Student: An aspartate sits at the end of a glycine-rich helix in our target, an ATP-dependent RNA helicase from Gammaproteobacteria. How does the minibinder meet it?

Target sequence: MRPARQPLLPLAAEMATLCIDGGKKAKMRPGDILGALTGDIGLDGADIGKINVHPMHVYVAVRQAVAQKACKQLQNGKIKGKSCRVRLLK

Starting binder: SMSERDQRRFRRLLRRVFEKAILDGGEISEDELRELRRDVREGIKLLRRAGISERDIRRLLAALDRVSSKRSAFEVARIFQRLGRRAAQ

Predicted starting complex, target first:
């Protein structure tokens, strides 16, 4: 990527953050989240950013354009065989 | 194009493939690489049945042969996903 293009990179690539209840105590790993988002929900892997797993929560960055779909469909699905509460953060 | 049964099986394989391709770029274990190869090869059977060209299959296999890390596994996973979407059309 040439430097002259950086000021023209679209801000439409803005990321939103999902918060998933569970985390390490629910034995969630980044791969479980990534697999659910891509395999079960069908999101493009390129739309998924950092996945941070904490003891009781997982935070996952997704492109803004897919954030509502990701949140809704994760709530309707299962991770590690269990339904999880999912919130889209501001 | 893929049948509904093949699409369901492919989605399960895709989930497993991405589970091994964590974006943090860490090392891939020998067990993970063996499972990745098995899952991708199973997916290739479904992709061929759906009419994906041998040129695209060879591209996927070449990427699989180059896997040395979770990052390169992620590159394989993305190619695998792209071909699966094409097959489902």
């Amino acid at each position: 990527m040439r430097p002259a293009r950086q000021p023209l990179l679209p801000l439409a690539a803005e990321m939103a953050t999902l918060c998933i209840d569970g985390g390490k105590k629910a034995k969630m790993r980044p791969g479980d989240i990534l697999g659910a988002l891509t395999g079960d929900i069908g999101l493009d892997g390129a739309d998924i950013g950092k996945i941070n797993v904490h003891p009781m929560h997982v935070y996952v960055a997704v492109r803004q354009a897919v954030a509502q779909k990701a949140c809704k469909q994760l709530q309707n699905g299962k991770i590690k065989g269990k339904s999880c509460r999912v919130r889209l953060l501001k | 194009s893929m049948s509904e049964r093949d699409q369901r099986r492919f989605r399960r394989l895709l989930r497993r493939v991405f589970e091994k391709a964590i974006l943090d770029g860490g090392e891939i274990s020998e067990d993970e690489l063996r499972e990745l190869r098995r899952d991708v090869r199973e997916g290739i059977k479904l992709l061929r049945r759906a009419g994906i060209s041998e040129r695209d299959i060879r591209r996927l296999l070449a990427a699989l042969d180059r896997v040395s890390s979770k990052r390169s596994a992620f590159e394989v996973a993305r190619i695998f996903q792209r071909l699966g979407r094409r097959a489902a059309q």

Tutor: That is target D40, which forms a salt bridge with binder R15. The binder's first helix lies against the target's stretch from G31 to D40, while its fourth helix meets target G42 to A46. All structures and binding outcomes here are computed, reflecting a prediction model's judgement of the interface rather than measurement. Each variant is compared with the template, the best design so far.

Student: What happens with R15I in the binder?

Tutor: Besides making that salt bridge, R15 rests on target G35 and A36. The variant is predicted to bind worse, and it has no reliable placement on the target. Isoleucine is short and uncharged, so losing the bridge is a likely cause.

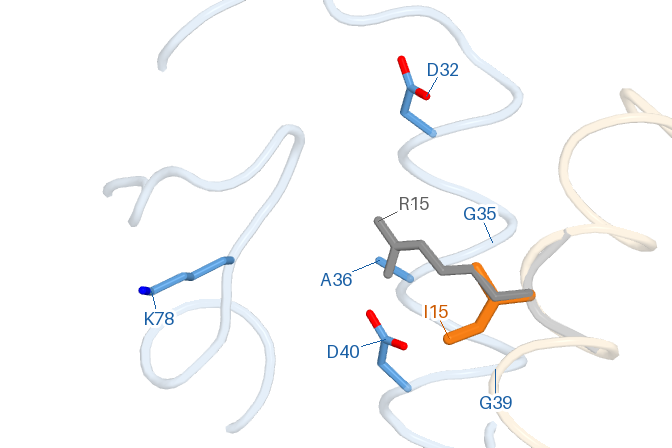
R15I is shown with the old side chain in gray, the new one in orange, and target residues including G35, A36 and D40 in blue. In every panel, a dashed line is a polar contact in that particular model; the description keeps to bonds found in a majority of the models.

Student: And F18S+E19S?

Tutor: F18 nestles against target L34, T38 and G45, while E19 touches target G31, close to D32. The pair scores below the template. Its binding position is uncertain. Serine probably cannot cover the surface the ring covers, though the two swaps cannot be separated here.

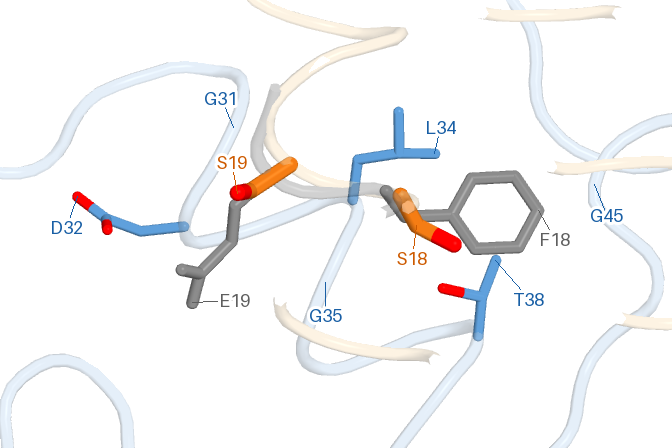
F18S+E19S is shown with target G31, D32, L34, T38 and G45.

Student: How about R15D+I22L?

Tutor: R15 pairs with target D40, and I22, in a binder loop, grazes target P30 and G31. The modelled interaction gets weaker, with no dependable contacts to read. An aspartate facing target D40 would plausibly turn attraction into repulsion, but I22L may contribute too.

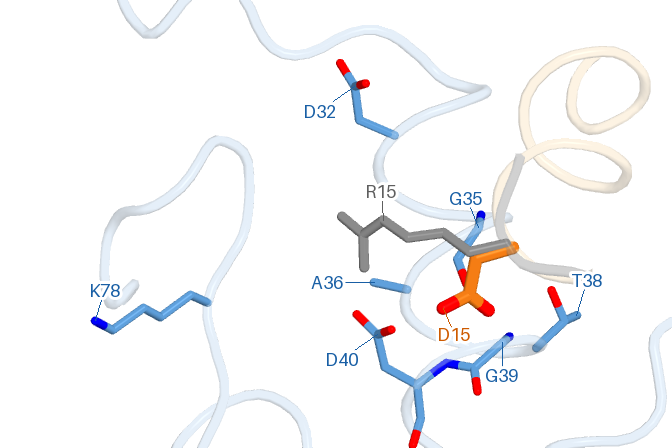
R15D appears with target D32, G35, A36 and D40.

Student: What does A21I+Q81K do?

Tutor: A21, in the same loop, brushes target L34. Q81, on the fourth helix, hydrogen-bonds to the backbone of target L43 and G45 and leans on D44. Together the swaps are predicted to be damaging. The complex is poorly defined; lysine may fail to reproduce the amide's hydrogen bonds, or isoleucine may crowd the loop.

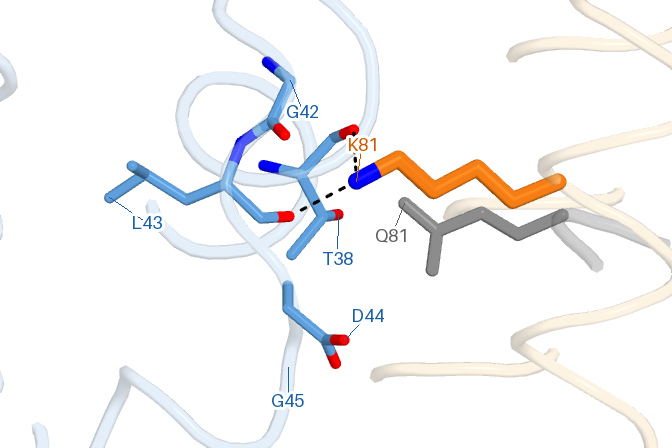
Q81K is drawn with target L43, D44 and G45.

Student: What about F18M+L23Q?

Tutor: F18 covers target L34, T38 and G45, and loop residue L23 sits against target G49. This variant is inferior by the score and cannot be placed with confidence. Trading a flat ring for a flexible chain, and leucine for a polar amide, could loosen either nonpolar contact.

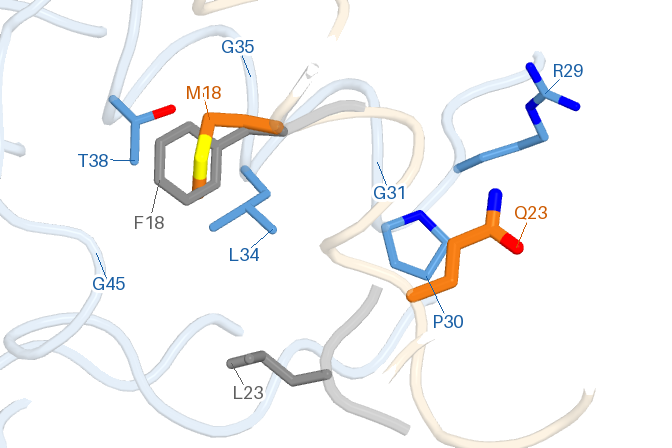
F18M+L23Q is shown with target P30, G31, L34, T38 and G45.

Student: And R11L+R15I?

Tutor: R11, on the first helix, only skims target G39, while R15 holds the bridge to target D40. The variant is predicted to bind worse, leaving its contacts unclear. R15I is unfavorable alone, and adding leucine at 11 does not rescue it.

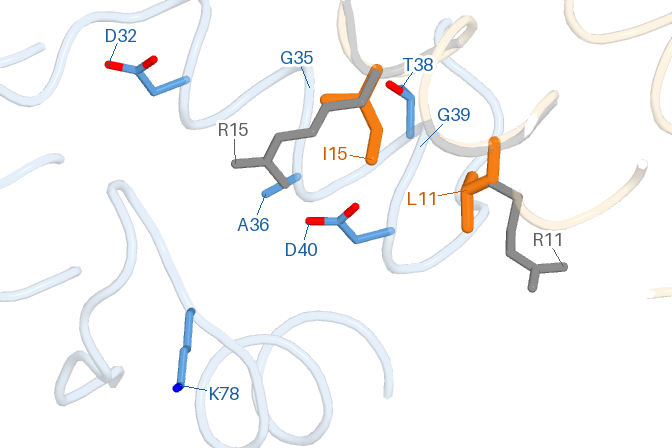
R11L+R15I appears with target G35, G39 and D40.

Student: How does K70A+Q81E fare?

Tutor: K70, on the fourth helix, has no lasting target contact; Q81 bonds to the backbone of target L43 and G45. The variant scores below the template, and no trustworthy arrangement emerges. Glutamate's side chain cannot donate hydrogen bonds and might be repelled by target D44, although K70A could also matter.

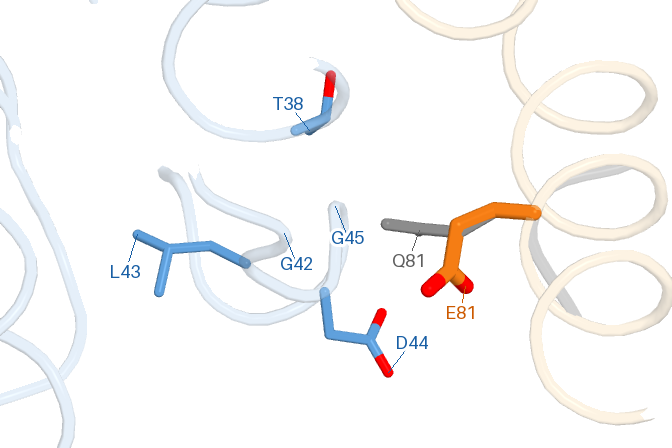
Q81E is shown with target G42, L43, D44 and G45.

Student: What happens with E19Q?

Tutor: E19 lies on target G31, with its negative charge near that of target D32. This swap is predicted to be advantageous, and the variant becomes the template. Q19 keeps the contact with target G31. The likely benefit is that a neutral amide of similar size removes the repulsion while preserving the fit.

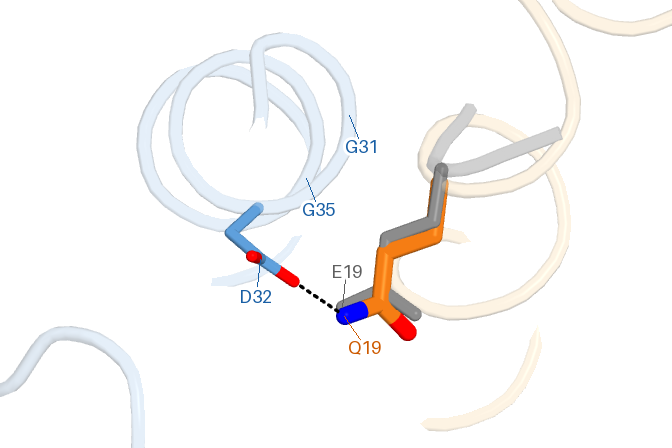
E19Q is drawn with target G31, D32 and G35.

Student: And R11G?

Tutor: R11 makes only glancing contact with target G39. The variant scores far below the new template and has no reliable docking position. So light a contact does not explain the drop; glycine may destabilize the first helix.

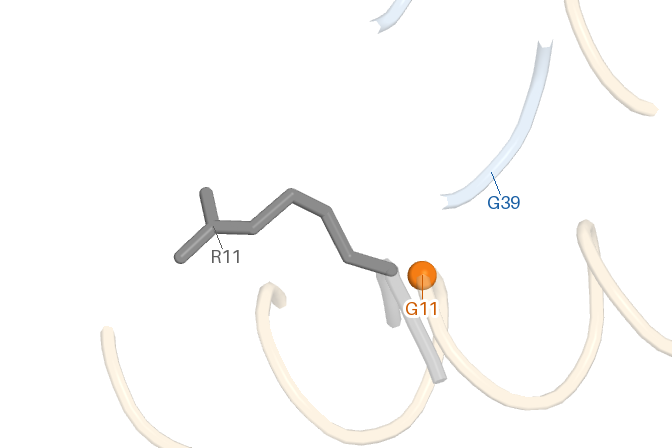
R11G is shown with target G39.

Student: What about K45R+K70R?

Tutor: Neither binder K45, on the second helix, nor K70 touches the target consistently. The modelled interaction gets much weaker, and the placement becomes uncertain. Both swaps preserve charge, and the contacts offer no explanation.

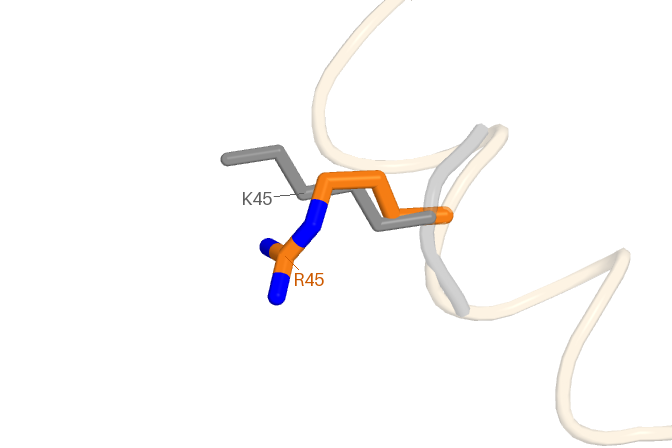
Binder swap K45R is shown, with no target residue near enough to draw.

Student: How does F18H+Q19H do?

Tutor: F18 presses on target L34, T38 and G45, and Q19 on target G31. The pair is predicted to bind far worse, with no clear bound arrangement. Histidine is smaller and more polar than phenylalanine, which may suit that patch poorly, but the loss of Q19 could share the blame.

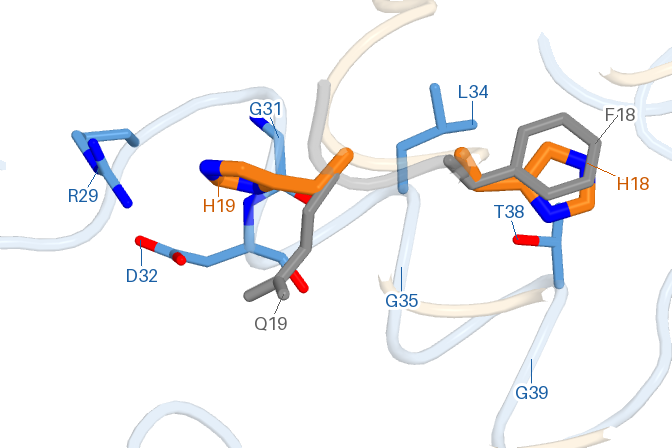
F18H+Q19H appears with target G31, D32, L34 and T38.

Student: And K70R alone?

Tutor: K70 has no steady partner on the target. Even alone, the swap is far inferior by the score, and the complex is ill defined. It could thus account for the K45R+K70R result, though no contact shows why.

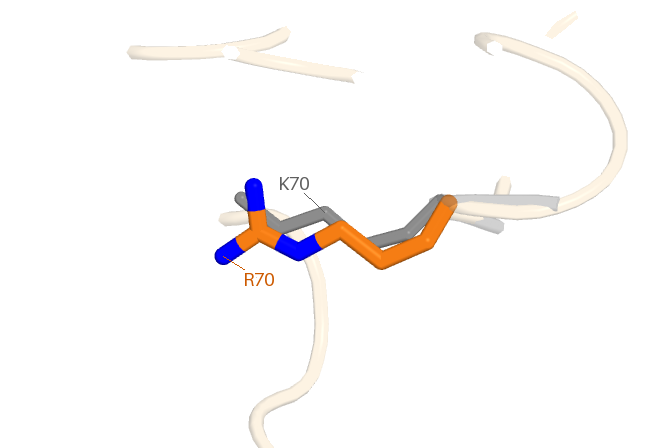
Binder swap K70R is shown, with no target residue within drawing range.

Student: What does Q19Y+F74Y do?

Tutor: Q19 meets target G31, and in this template F74, on the fourth helix, lies against target L34 and G45. The combination is predicted to be highly damaging. Its contacts cannot be read reliably. Tyrosine might be too bulky at 19, or its hydroxyl might be buried without a partner at 74.

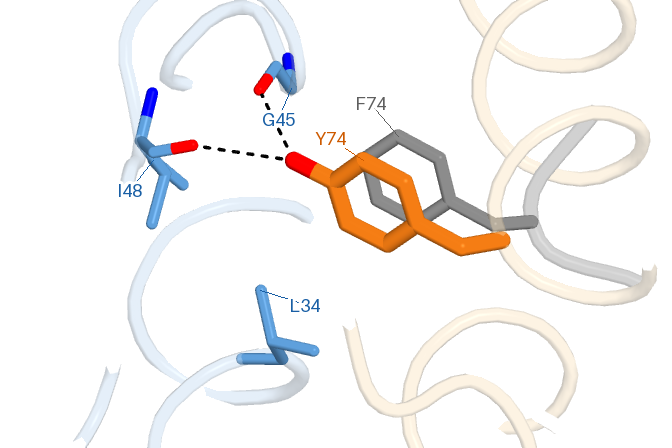
F74Y is drawn with target L34, G45 and I48.

Student: How about R15H+F74Y?

Tutor: R15 lies over target G35 and bridges to D40, while F74 touches target L34 and G45. The variant scores far below the template, without a convincing placement. Histidine lacks arginine's reach and is mostly neutral, so the bridge is probably lost. F74Y again comes with another swap, leaving its own effect unknown.

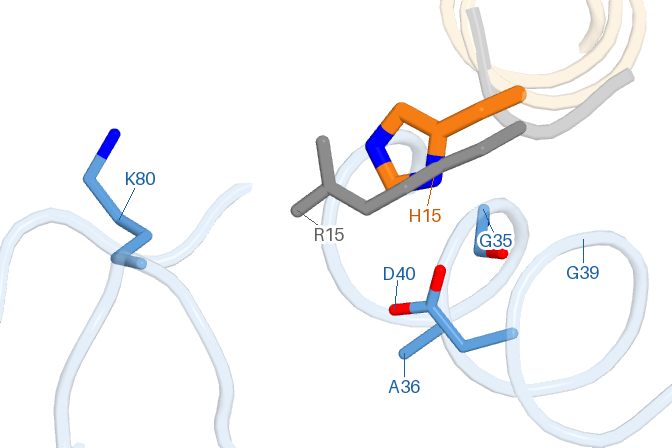
R15H is shown with target G35, A36, G39 and D40.

Student: And I22G+D65E?

Tutor: In this template I22 rests against target P30 and G31, while D65, on the third helix, has no regular target contact. The modelled interaction gets much stronger, so both swaps join the template. G22 just brushes target L34, E65 still has no steady partner, and Q81 regains the contact with target D44 seen in the starting design. Perhaps a smaller, more flexible loop residue lets the helices settle better, but neither swap is tested alone.

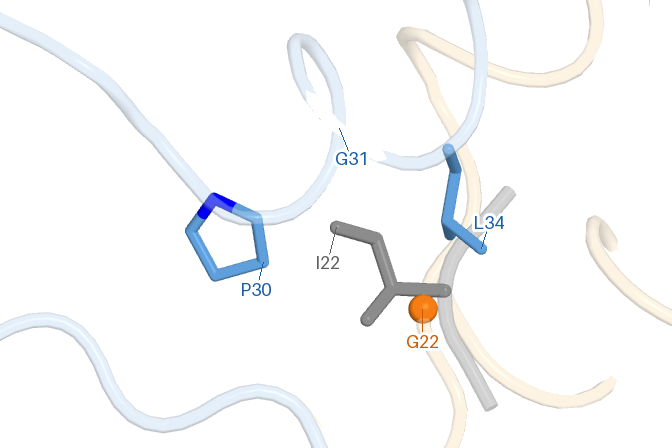
I22G appears with target P30, G31 and L34.

Student: What does A21I+Q81K do on this template?

Tutor: A21 lightly touches target G31 and L34, and Q81 bonds to the backbone of target L43 and G45 while resting on D44. The pair is predicted to bind much worse, again with an uncertain position. As before, disrupted hydrogen bonds or a crowded loop could be responsible.

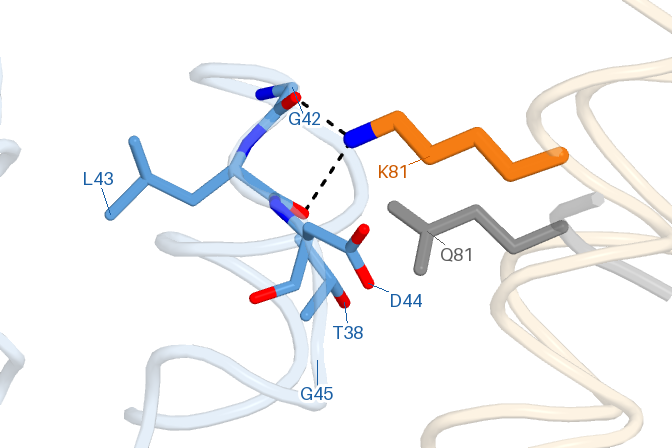
Q81K is shown with target T38, L43, D44 and G45.

Student: What about L14M?

Tutor: L14, on the first helix, sits against target G39. The variant is far inferior by the score. M14 only grazes target T38 and G39, suggesting that branched leucine fills the space over this glycine better than slender, flexible methionine does.

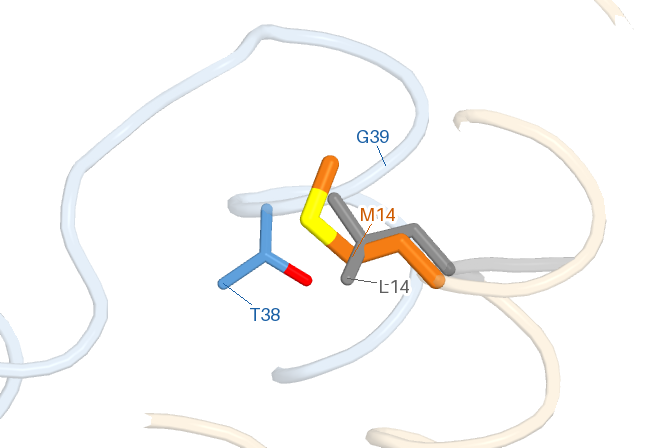
L14M is drawn with target T38 and G39.

Student: And Q19K+A21V?

Tutor: Q19 lies on target G31, and A21 skims target G31 and L34. The modelled interaction gets far weaker, with no dependable picture of the new contacts. Lysine might be expected to attract target D32, so that charge pairing alone does not explain it. Lysine's length or valine's extra bulk may interfere.

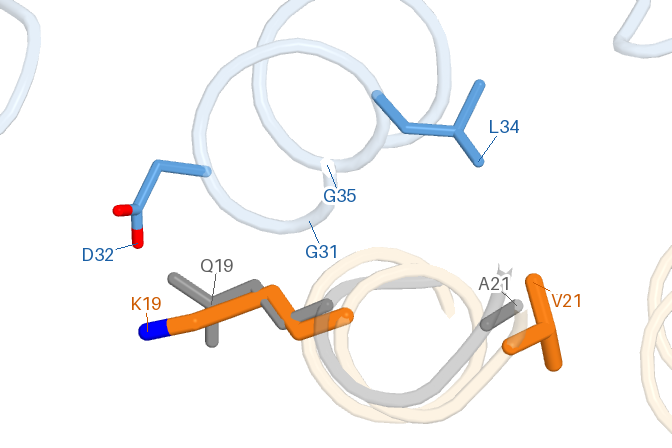
Q19K+A21V appears with target G31, D32, L34 and G35.

Student: Which design comes out best overall?

Tutor: The one carrying E19Q+I22G+D65E. It is predicted to bind far better than the starting design, and its interface is modelled with confidence.

Final binder: SMSERDQRRFRRLLRRVFQKAGLDGGEISEDELRELRRDVREGIKLLRRAGISERDIRRLLAALERVSSKRSAFEVARIFQRLGRRAAQ

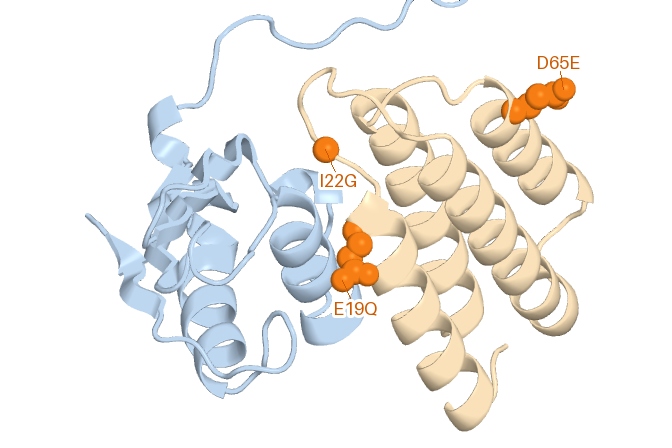
The whole final complex shows the target in pale blue and the binder in pale orange, with orange spheres marking E19Q+I22G+D65E.

Student: So what does this target want from a binder?

Tutor: The predictions favor nonpolar side chains fitted closely to a glycine-rich surface, where the backbone lies exposed. Binder L14 covers target G39, F18 and F74 share target L34 and G45, and L23 meets target G49.

Around these, they favor well-matched polar groups. Binder R15 reaches target D40, and Q81 offers an amide to the backbone of target L43 and G45. Binder R85, which is never varied, bridges to target D44 and hydrogen-bonds to the backbone of target G42. Neutral glutamine is preferred at binder position 19, and glycine at 22 is favored together with glutamate at 65.

They argue against placing acidic side chains beside the target's aspartates, shortening R15 or putting methionine at 14. Replacing F18, F74 or Q81 and enlarging A21 also look unfavorable, though that evidence comes only from paired swaps. Finally, they favor keeping binder R11 and K70, since a residue with little or no target contact can still matter greatly to predicted binding.